# Nanobody substitutions against a hydrogenase maturation protease

The target is a hydrogenase maturation protease from a Bacteroidota bacterium.

Target sequence: MSDGKRYTSPGDSERILFAGIGNLLRSDDGVGVALCRKLMPSEHRQILLAEMSIENYIGKINRMAPEKLILVDCVDFGRRPGYWRFLPVEELKETTFHTHHISLKTVSELFDMPVWVLGIQPRRLEFGESLSPDVQATTDHLAEMINASGGTACFNELSAAICLENQ

Starting nanobody, numbered sequentially along the chain: EVQLVESGGGLVQTGGSLRLSCTASGSISIFDVMGWYRQVPGTQYELVAGITSGGKIAYEDSVKGRFTISRDNAKNTLYLQMNSLKPEDTGMYYCAGVHPIYGSSSWGQGTQVTVSS

Predicted structure:
């Protein structure tokens, strides 16, 4: 560090809420919940296991008032299992699939803060309590990356990792 | 526990209008979020329109510009005005409210909307 005159601005330590979405009994459809169970809460990171009922948590999430909300779910990007993307919810395409009861895009209009999606490509969606190896590897990698960072740094790290993997 | 009862469904021709009402047995102001859901037999439930206690409103893309959600706290009633109805809007319509303490939904028993060609 070159000097002790660097100042932390109020916006450097954003509180981010990760909401895990999915069905743990449907193999890789449980990935959002599985990833979020691996995340460690901190002053910059809040965790909510919404499972199959994200719509029931809209009011609670708005009262928690995180600066940003990250929805973690399996998403069909048409790519290899374990592929992942981090993007604003408004950029989701119609080809995303949900095993849940409602559209994440429609529900997201009811949240009071910016909403992003951390989507992970599944291999299997039939009955099963385990993630496929490819999806498990991505889950472990992302959890480690997220746990190592805070607030705004976490957000930047996810965005940077996507750029590297797309090269 | 607050009970929700839907009414106003029925048979209507394409292009017609219906107004659904959802009357609560208590104050609807206790709900963080209220919404209208629909289900066509053999399909999943779909959120048609939602409204938060703070006044944010969302619509499913297929109904934007045709449906309007509103509420009257004094009458403990949630409304869905459905205009320019299409056969694709046919389904059972449910009112639901999310309680802030329990985080669970209260659901009505539904009202049938059938749009004929």
């Amino acid at each position: 560090m070159s000097d002790g005159k660097r100042y932390t601005s109020p916006g450097d330590s954003e509180r981010i809420l990760f909401a895990g979405i999915g069905n743990l009994l449907r193999s890789d459809d449980g990935v959002g919940v599985a990833l979020c169970r691996k995340l460690m809460p901190s002053e910059h990171r809040q965790i909510l296991l919404a499972e199959m009922s994200i719509e029931n948590y809209i009011g609670k999430i708005n009262r928690m008032a995180p600066e940003k909300l990250i929805l973690v779910d399996c998403v069909d990007f048409g790519r290899r299992p374990g592929y992942w993307r981090f993007l604003p919810v408004e950029e989701l395409k119609e080809t995303t699939f949900h095993t849940h009861h409602i559209s994440l895009k429609t529900v997201s209009e009811l949240f009071d803060m910016p909403v992003w999606v951390l989507g992970i490509q599944p291999r299997r969606l039939e009955f099963g309590e385990s993630l496929s190896p490819d999806v498990q590897a991505t889950t472990d990698h992302l959890a480690e990356m997220i746990n190592a960072s805070g607030g705004t740094a976490c957000f930047n790290e996810l965005s940077a990792a996507i750029c590297l993997e797309n090269q | 526990e607050v009970q929700l009862v839907e009414s106003g469904g029925g048979l209507v021709q394409t292009g017609g209008s219906l107004r659904l009402s959802c009357t609560a047995s208590g104050s609807i102001s206790i709900f963080d979020v209220m919404g209208w859901y629909r289900q066509v037999p053999g399909t999943q439930y779909e959120l048609v329109a939602g409204i938060t206690s703070g006044g944010k409103i969302a619509y499913e893309d297929s109904v934007k510009g045709r449906f309007t959600i509103s509420r009257d706290n004094a009458k403990n009633t949630l409304y869905l005005q459905m205009n320019s109805l299409k056969p694709e809007d046919t389904g059972m319509y449910y009112c639901a409210g999310v309680h802030p303490i329990y985080g669970s939904s209260s659901w009505g028993q539904g009202t049938q909307v059938t749009v004929s060609s």

All structures and binding effects here are model predictions, and experiments might show something different.

## CDR2, CDR3 and the charged contacts

Q: Step 1 makes Y59H in CDR2 and P100T in CDR3. How does this compare with the starting nanobody?

A: Predicted binding is stronger, and the variant becomes the current lead. His59, like the tyrosine, only grazes target Thr106 and Glu109. Thr100 stays near target Arg63 but lacks the backbone hydrogen bond that proline made to it. These contacts do not explain the gain.

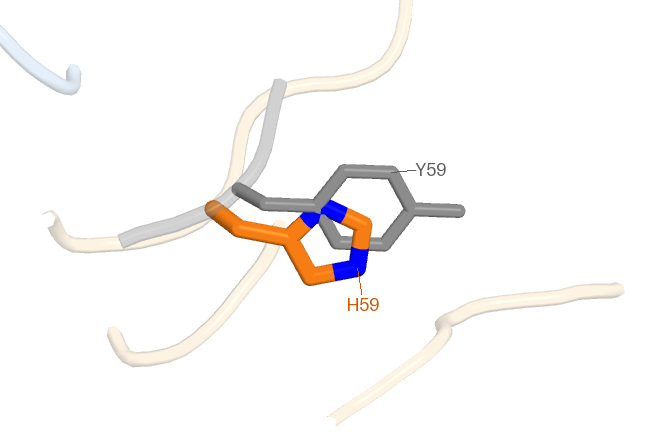
Y59H, with the old side chain gray and the new one orange; target residues, blue in close-ups, are too distant to appear here. Throughout, dashed lines are the polar contacts of just the one model drawn; the discussion ignores those that don't recur across predictions.

Q: What follows from K56M in CDR2 and V98H in CDR3 in step 2?

A: Predicted binding is much weaker, so the lead stands. Its Lys56 forms a salt bridge with target Asp112 and a hydrogen bond to the Phe111 backbone, while its Val98 rests against target Asn56. The variant cannot be placed reliably. Methionine can make neither of lysine's bonds, though His98 may share the blame.

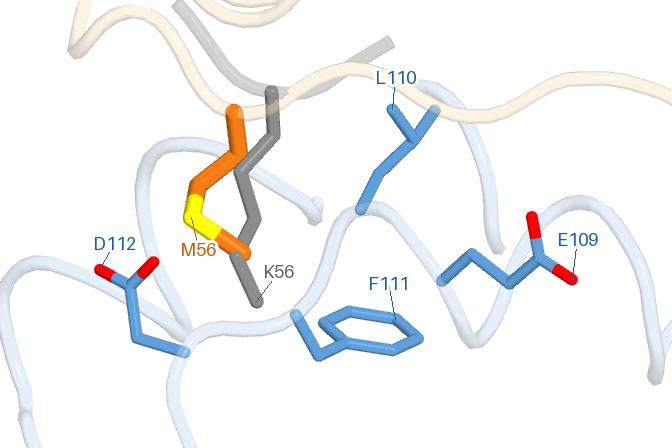
K56M beside target Glu109, Leu110, Phe111 and Asp112.

Q: Step 3 changes each CDR, with D32E, I57V and G103P. What is the effect?

A: Predicted binding is essentially unchanged, and the substitutions are not kept. Glu32 preserves aspartate's charge, its salt bridge to target Arg63 and its contact with Gly59. Binder position 57 remains peripheral. Pro103 settles against target Asn56 and Tyr57 and gains a backbone hydrogen bond to Asn56, perhaps offset by binder Ser105 losing its own bond to that residue.

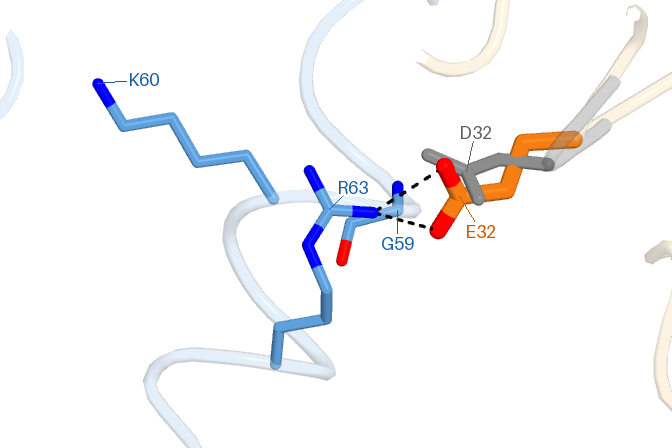
D32E with target Gly59, Lys60 and Arg63.

Q: How do A58L in CDR2 and V98T in CDR3 fare in step 4?

A: The calculation strongly disfavors the pair, which is dropped. No dependable complex emerges. The lead's small Ala58 fits against target Glu109 and Leu110, on a helix, where leucine may lack room. Threonine also adds polarity beside target Asn56, so the cause is unresolved.

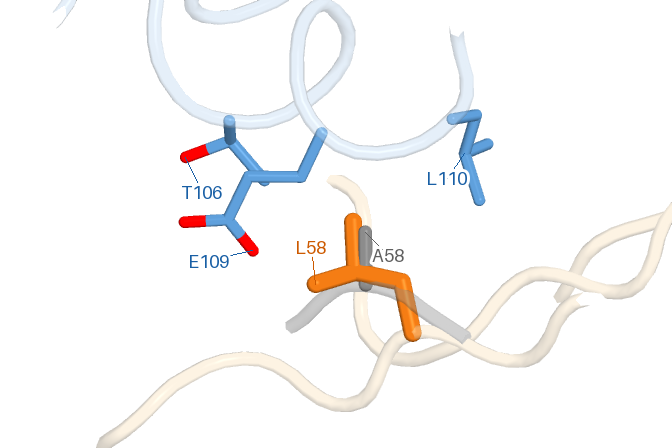
A58L facing target Thr106, Glu109 and Leu110.

Q: Step 5 combines G54S in CDR2 with the reversal T100P. What happens?

A: Predicted binding is reduced, and the lead is retained. Ser54 brushes target Asp112, where glycine had no lasting contact, and Pro100 touches target Arg63 as lightly as threonine did. The contacts offer no clear reason for the loss.

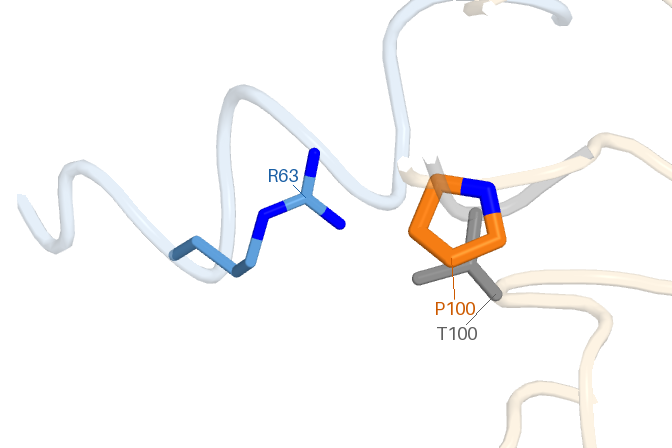
T100P near target Arg63.

## The surface around target Asn56, Ile58 and Leu110

Q: What do V33I in CDR1 and T100D in CDR3 do in step 6?

A: They are predicted to be harmful and are discarded. Asp100 gains a salt bridge to target Arg63, but binder residue 33 shifts its packing from target Ile58 to Leu110, and binder Ser105 loses its hydrogen bond to target Asn56. A new charge pair apparently need not outweigh the changes around it.

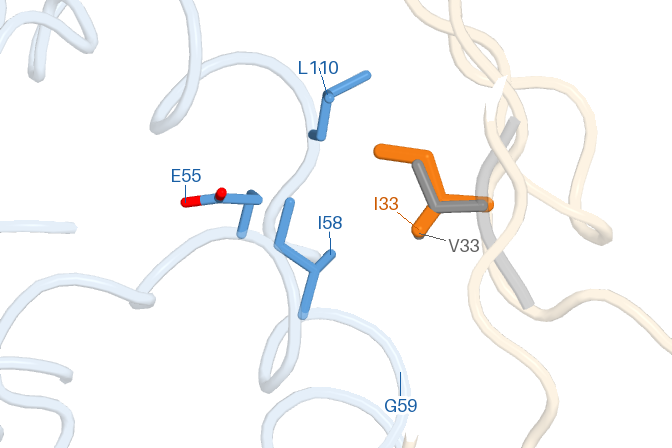
V33I among target Glu55, Ile58, Gly59 and Leu110.

Q: Step 7 introduces G50R in CDR2 and S105T in CDR3. How does the design respond?

A: Predicted binding is greatly reduced, and neither is kept. In the lead, Gly50 lies just within reach of target Leu110 and Ser105 hydrogen-bonds to target Asn56. The variant's placement is uncertain. Threonine retains a hydroxyl, so the bulky, charged arginine seems the likelier problem, although it is not tested alone.

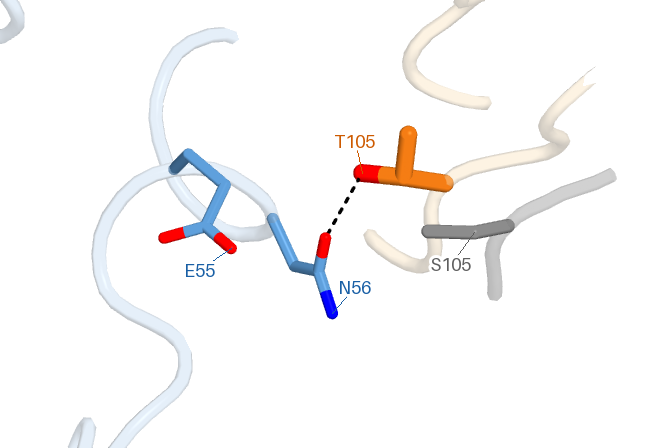
S105T beside target Glu55 and Asn56.

Q: What comes of V33D in CDR1 and A58K in CDR2 in step 8?

A: The pair is predicted to be very harmful and is set aside. The model finds no convincing arrangement. The original valine contacts target Ile58, and the alanine target Glu109 and Leu110. Burying charges by these hydrophobic side chains is probably costly, even with a glutamate near the lysine.

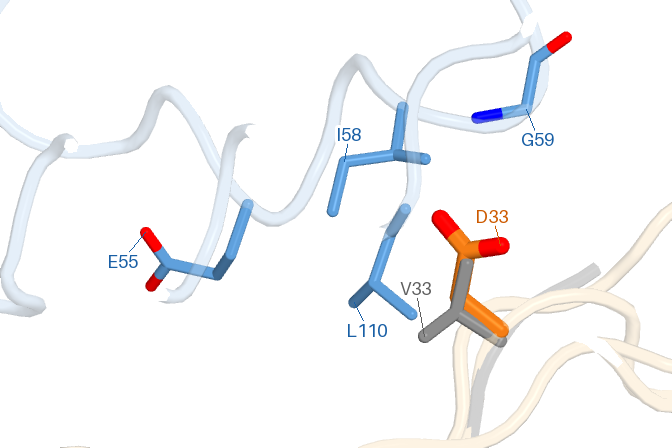
V33D overlaid on the earlier pose, with target Glu55, Ile58, Gly59 and Leu110.

Q: Step 9 pairs A58Q in CDR2 with V98L in CDR3. What is the result?

A: Predicted binding is far weaker, leaving the lead in place. Without a trustworthy complex, new contacts are unknown. Both side chains grow where the smaller ones already meet the target, alanine at Glu109 and Leu110 and valine at Asn56, so crowding is plausible.

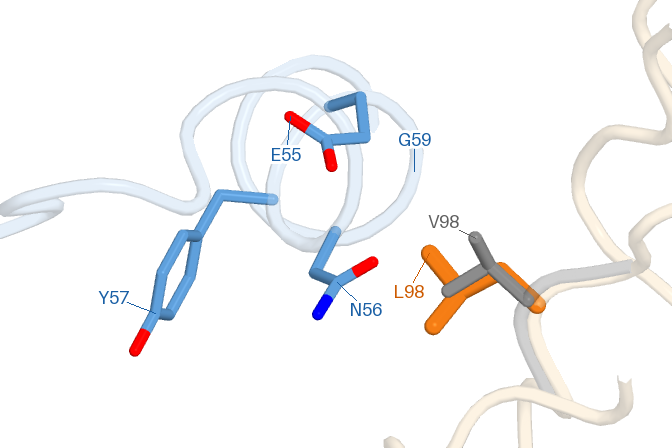
V98L overlaid on the earlier pose, with target Glu55, Asn56, Tyr57 and Gly59.

## Around target Asp112 and Arg63

Q: How does step 10 turn out, with K56Y and H59Q both in CDR2?

A: It is heavily disfavored by the calculation and not adopted. No reliable binding mode appears. His59 has little contact to lose, whereas Lys56 bonds to target Asp112 and the Phe111 backbone. Tyrosine, like methionine earlier, removes the positive charge, suggesting without proving that lysine matters here.

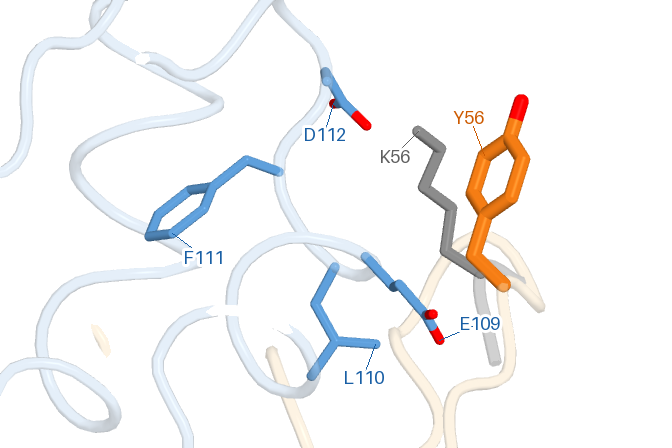
K56Y overlaid on the earlier pose, with target Glu109 through Asp112.

Q: Step 11 makes D32Y in CDR1 and G50Q in CDR2. What changes?

A: Predicted binding is sharply reduced, so both are dropped. The variant has no well-defined position on the target. Tyrosine cannot reproduce aspartate's salt bridge to target Arg63, and glutamine adds bulk near target Leu110 where glycine has no side chain. Either could be responsible.

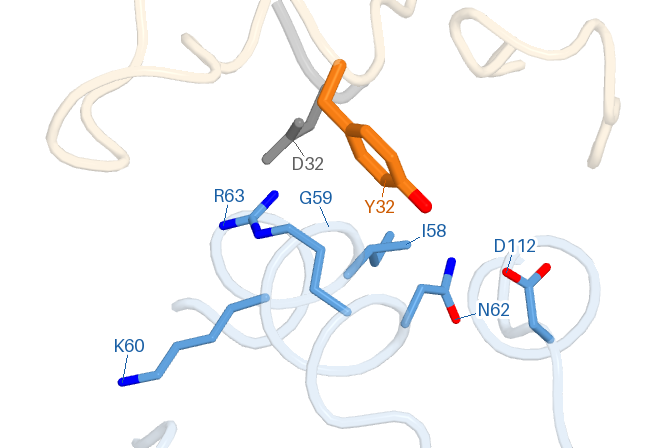
D32Y overlaid on the earlier pose, with target residues including Gly59 and Arg63.

## Target Glu55, Asn56 and the surrounding binder loops

Q: What is the effect of V33W in CDR1 and V98K in CDR3 in step 12?

A: Predicted binding is improved, giving a new lead. Trp33 keeps valine's contact with target Ile58, extends to Leu110 and Glu55, and hydrogen-bonds to the Glu55 backbone. Lys98 only skims target Glu55 and Asn56, loosening valine's contact with the latter. The broad indole ring, with its NH donor, plausibly suits this partly hydrophobic patch, but the substitutions' contributions are not separated.

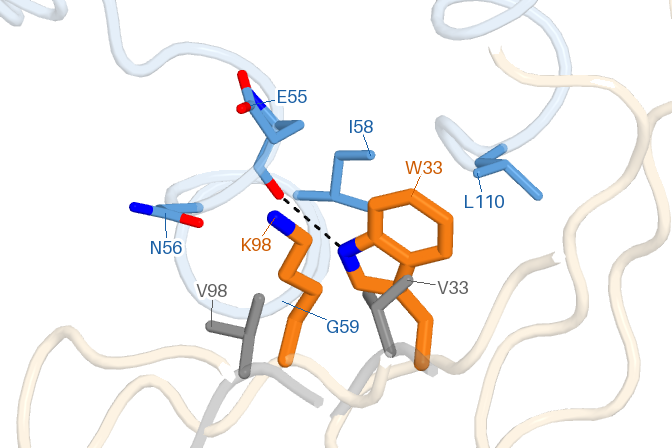
V33W and V98K with target Glu55, Asn56, Ile58, Gly59 and Leu110.

Q: Step 13 alters CDR3 with H99G, Y102A and G103P. How does it fare?

A: Together they are predicted to be helpful, and all join the current lead. None of the new residues touches the target consistently, and Gly103's faint contact with target Asn56 disappears. Direct contacts do not explain the gain, which may come from altered loop shape or flexibility.

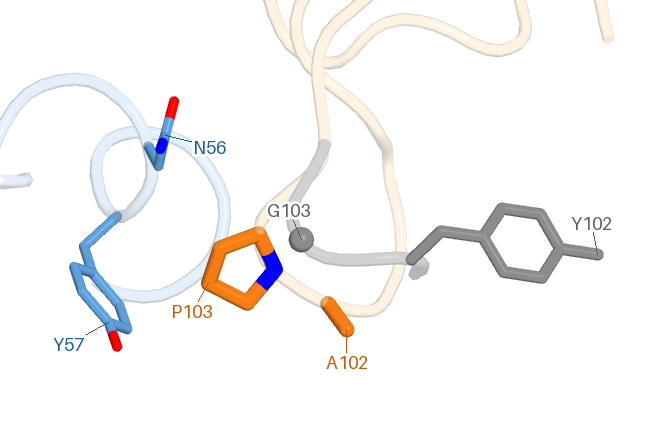
G103P and Y102A with target Asn56 and Tyr57.

Q: What happens in step 14, with H59Y in CDR2 and I101R and P103G in CDR3?

A: Predicted binding is weaker, and the lead stays. Its His59 now makes a backbone hydrogen bond to target Glu109, which Tyr59 lacks. Binder residue 101 has no steady contact either way, and Gly103 merely grazes target Asn56. The lost bond or a looser CDR3 could account for this.

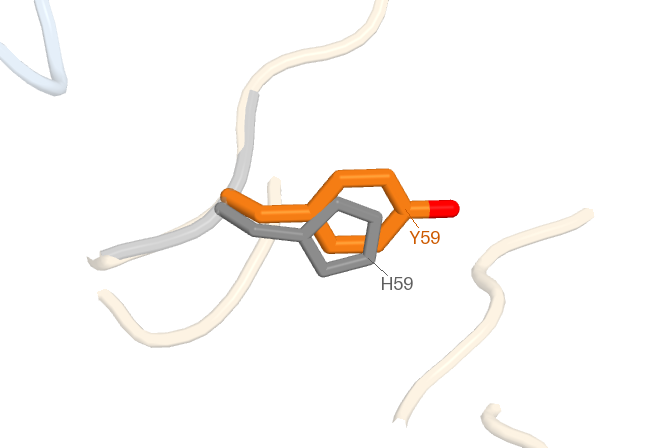
H59Y, with no target residue close enough to draw.

Q: Step 15 places T52V and A58H in CDR2. What does the calculation make of them?

A: It strongly disfavors them, and they are discarded. The lead's Thr52 leans on target Leu110, and its Ala58 nestles against target Thr106, Glu109 and Leu110. The variant yields no credible complex. Every larger residue tried at binder position 58 accompanies a large loss, suggesting tight space, though always alongside another substitution.

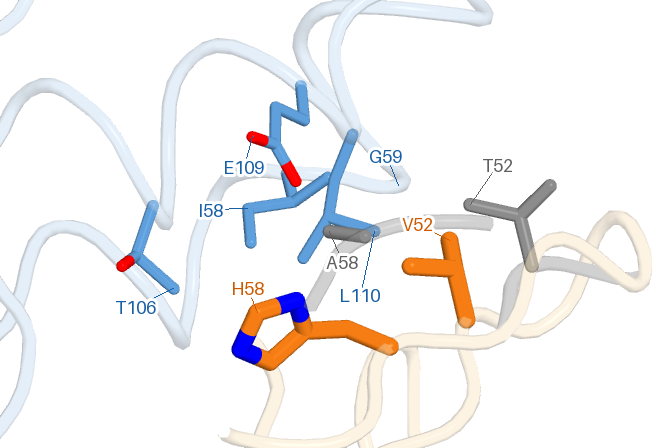
A58H and T52V with target Ile58, Gly59, Thr106, Glu109 and Leu110.

Q: What follows from K98V and P103L, both in CDR3, in step 16?

A: Predicted binding is much weaker, so neither is retained. In the current lead, Lys98 hydrogen-bonds to target Asn56, while valine can only rest against it. Binder Ala58 also loses contact with target Thr106. Leu103, like proline, has no stable target contact but may reshape the loop. Since earlier leads carry Val98, any cost of valine probably depends on its surroundings.

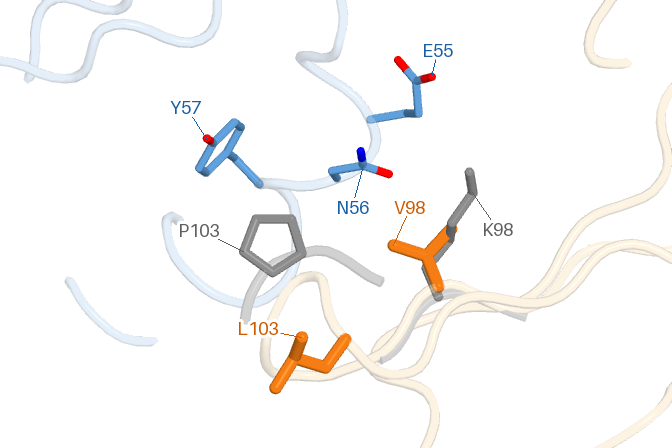
K98V and P103L with target Glu55, Asn56 and Tyr57.

Q: Step 17 combines W33H in CDR1 with T100P and P103G in CDR3. What is the outcome?

A: Predicted binding is reduced, and the lead holds. His33 keeps the hydrogen bond to the target's Glu55 backbone and the contact with Ile58, but loses tryptophan's packing against Glu55 and Leu110. Contacts at binder positions 100 and 103 are unchanged, while binder Lys56 gains packing against target Phe111. The smaller ring may explain the loss, as may the CDR3 reversals.

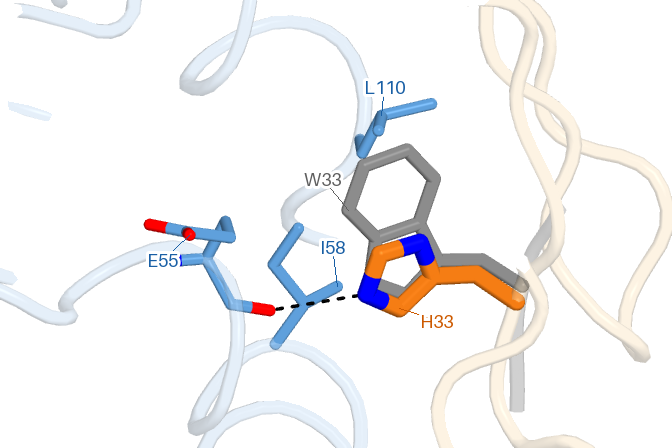
W33H beside target Glu55, Ile58 and Leu110.

## The whole interface

The best design comes from step 13 and carries V33W, Y59H, V98K, H99G, P100T, Y102A and G103P. Its predicted binding is much stronger than the starting nanobody's, and its interface is modelled with confidence.

Final sequence: EVQLVESGGGLVQTGGSLRLSCTASGSISIFDWMGWYRQVPGTQYELVAGITSGGKIAHEDSVKGRFTISRDNAKNTLYLQMNSLKPEDTGMYYCAGKGTIAPSSSWGQGTQVTVSS

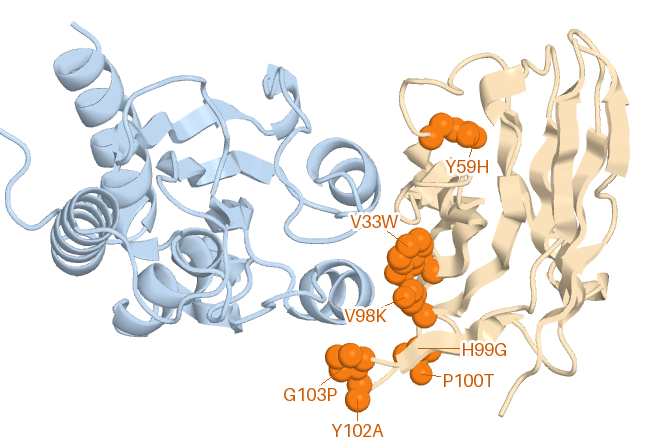
The final complex, with the target pale blue, the binder pale orange and side chains that differ from the start as orange spheres.

The predictions favor a large aromatic hydrogen-bond donor at binder position 33, spanning target Glu55, Ile58 and Leu110. Around it, they favor an acidic residue at 32 for target Arg63, lysine at 56 for the target's Phe111 backbone, and lysine at 98 for target Asn56. His59, Thr100 and Pro103 belong to the preferred binder loops, although no substitution is tested alone.

The unaltered framework also carries the modelled interface. Binder Tyr37, Tyr45 and Leu47 meet target Ile102, His101 and Thr106, respectively, while binder Glu60, Asp61 and Lys64 bond to target Thr106, Lys105 and Glu109.

The predictions argue against designs that enlarge binder Gly50 or Ala58, put an acid at 33, or remove the charge at 32 or 56.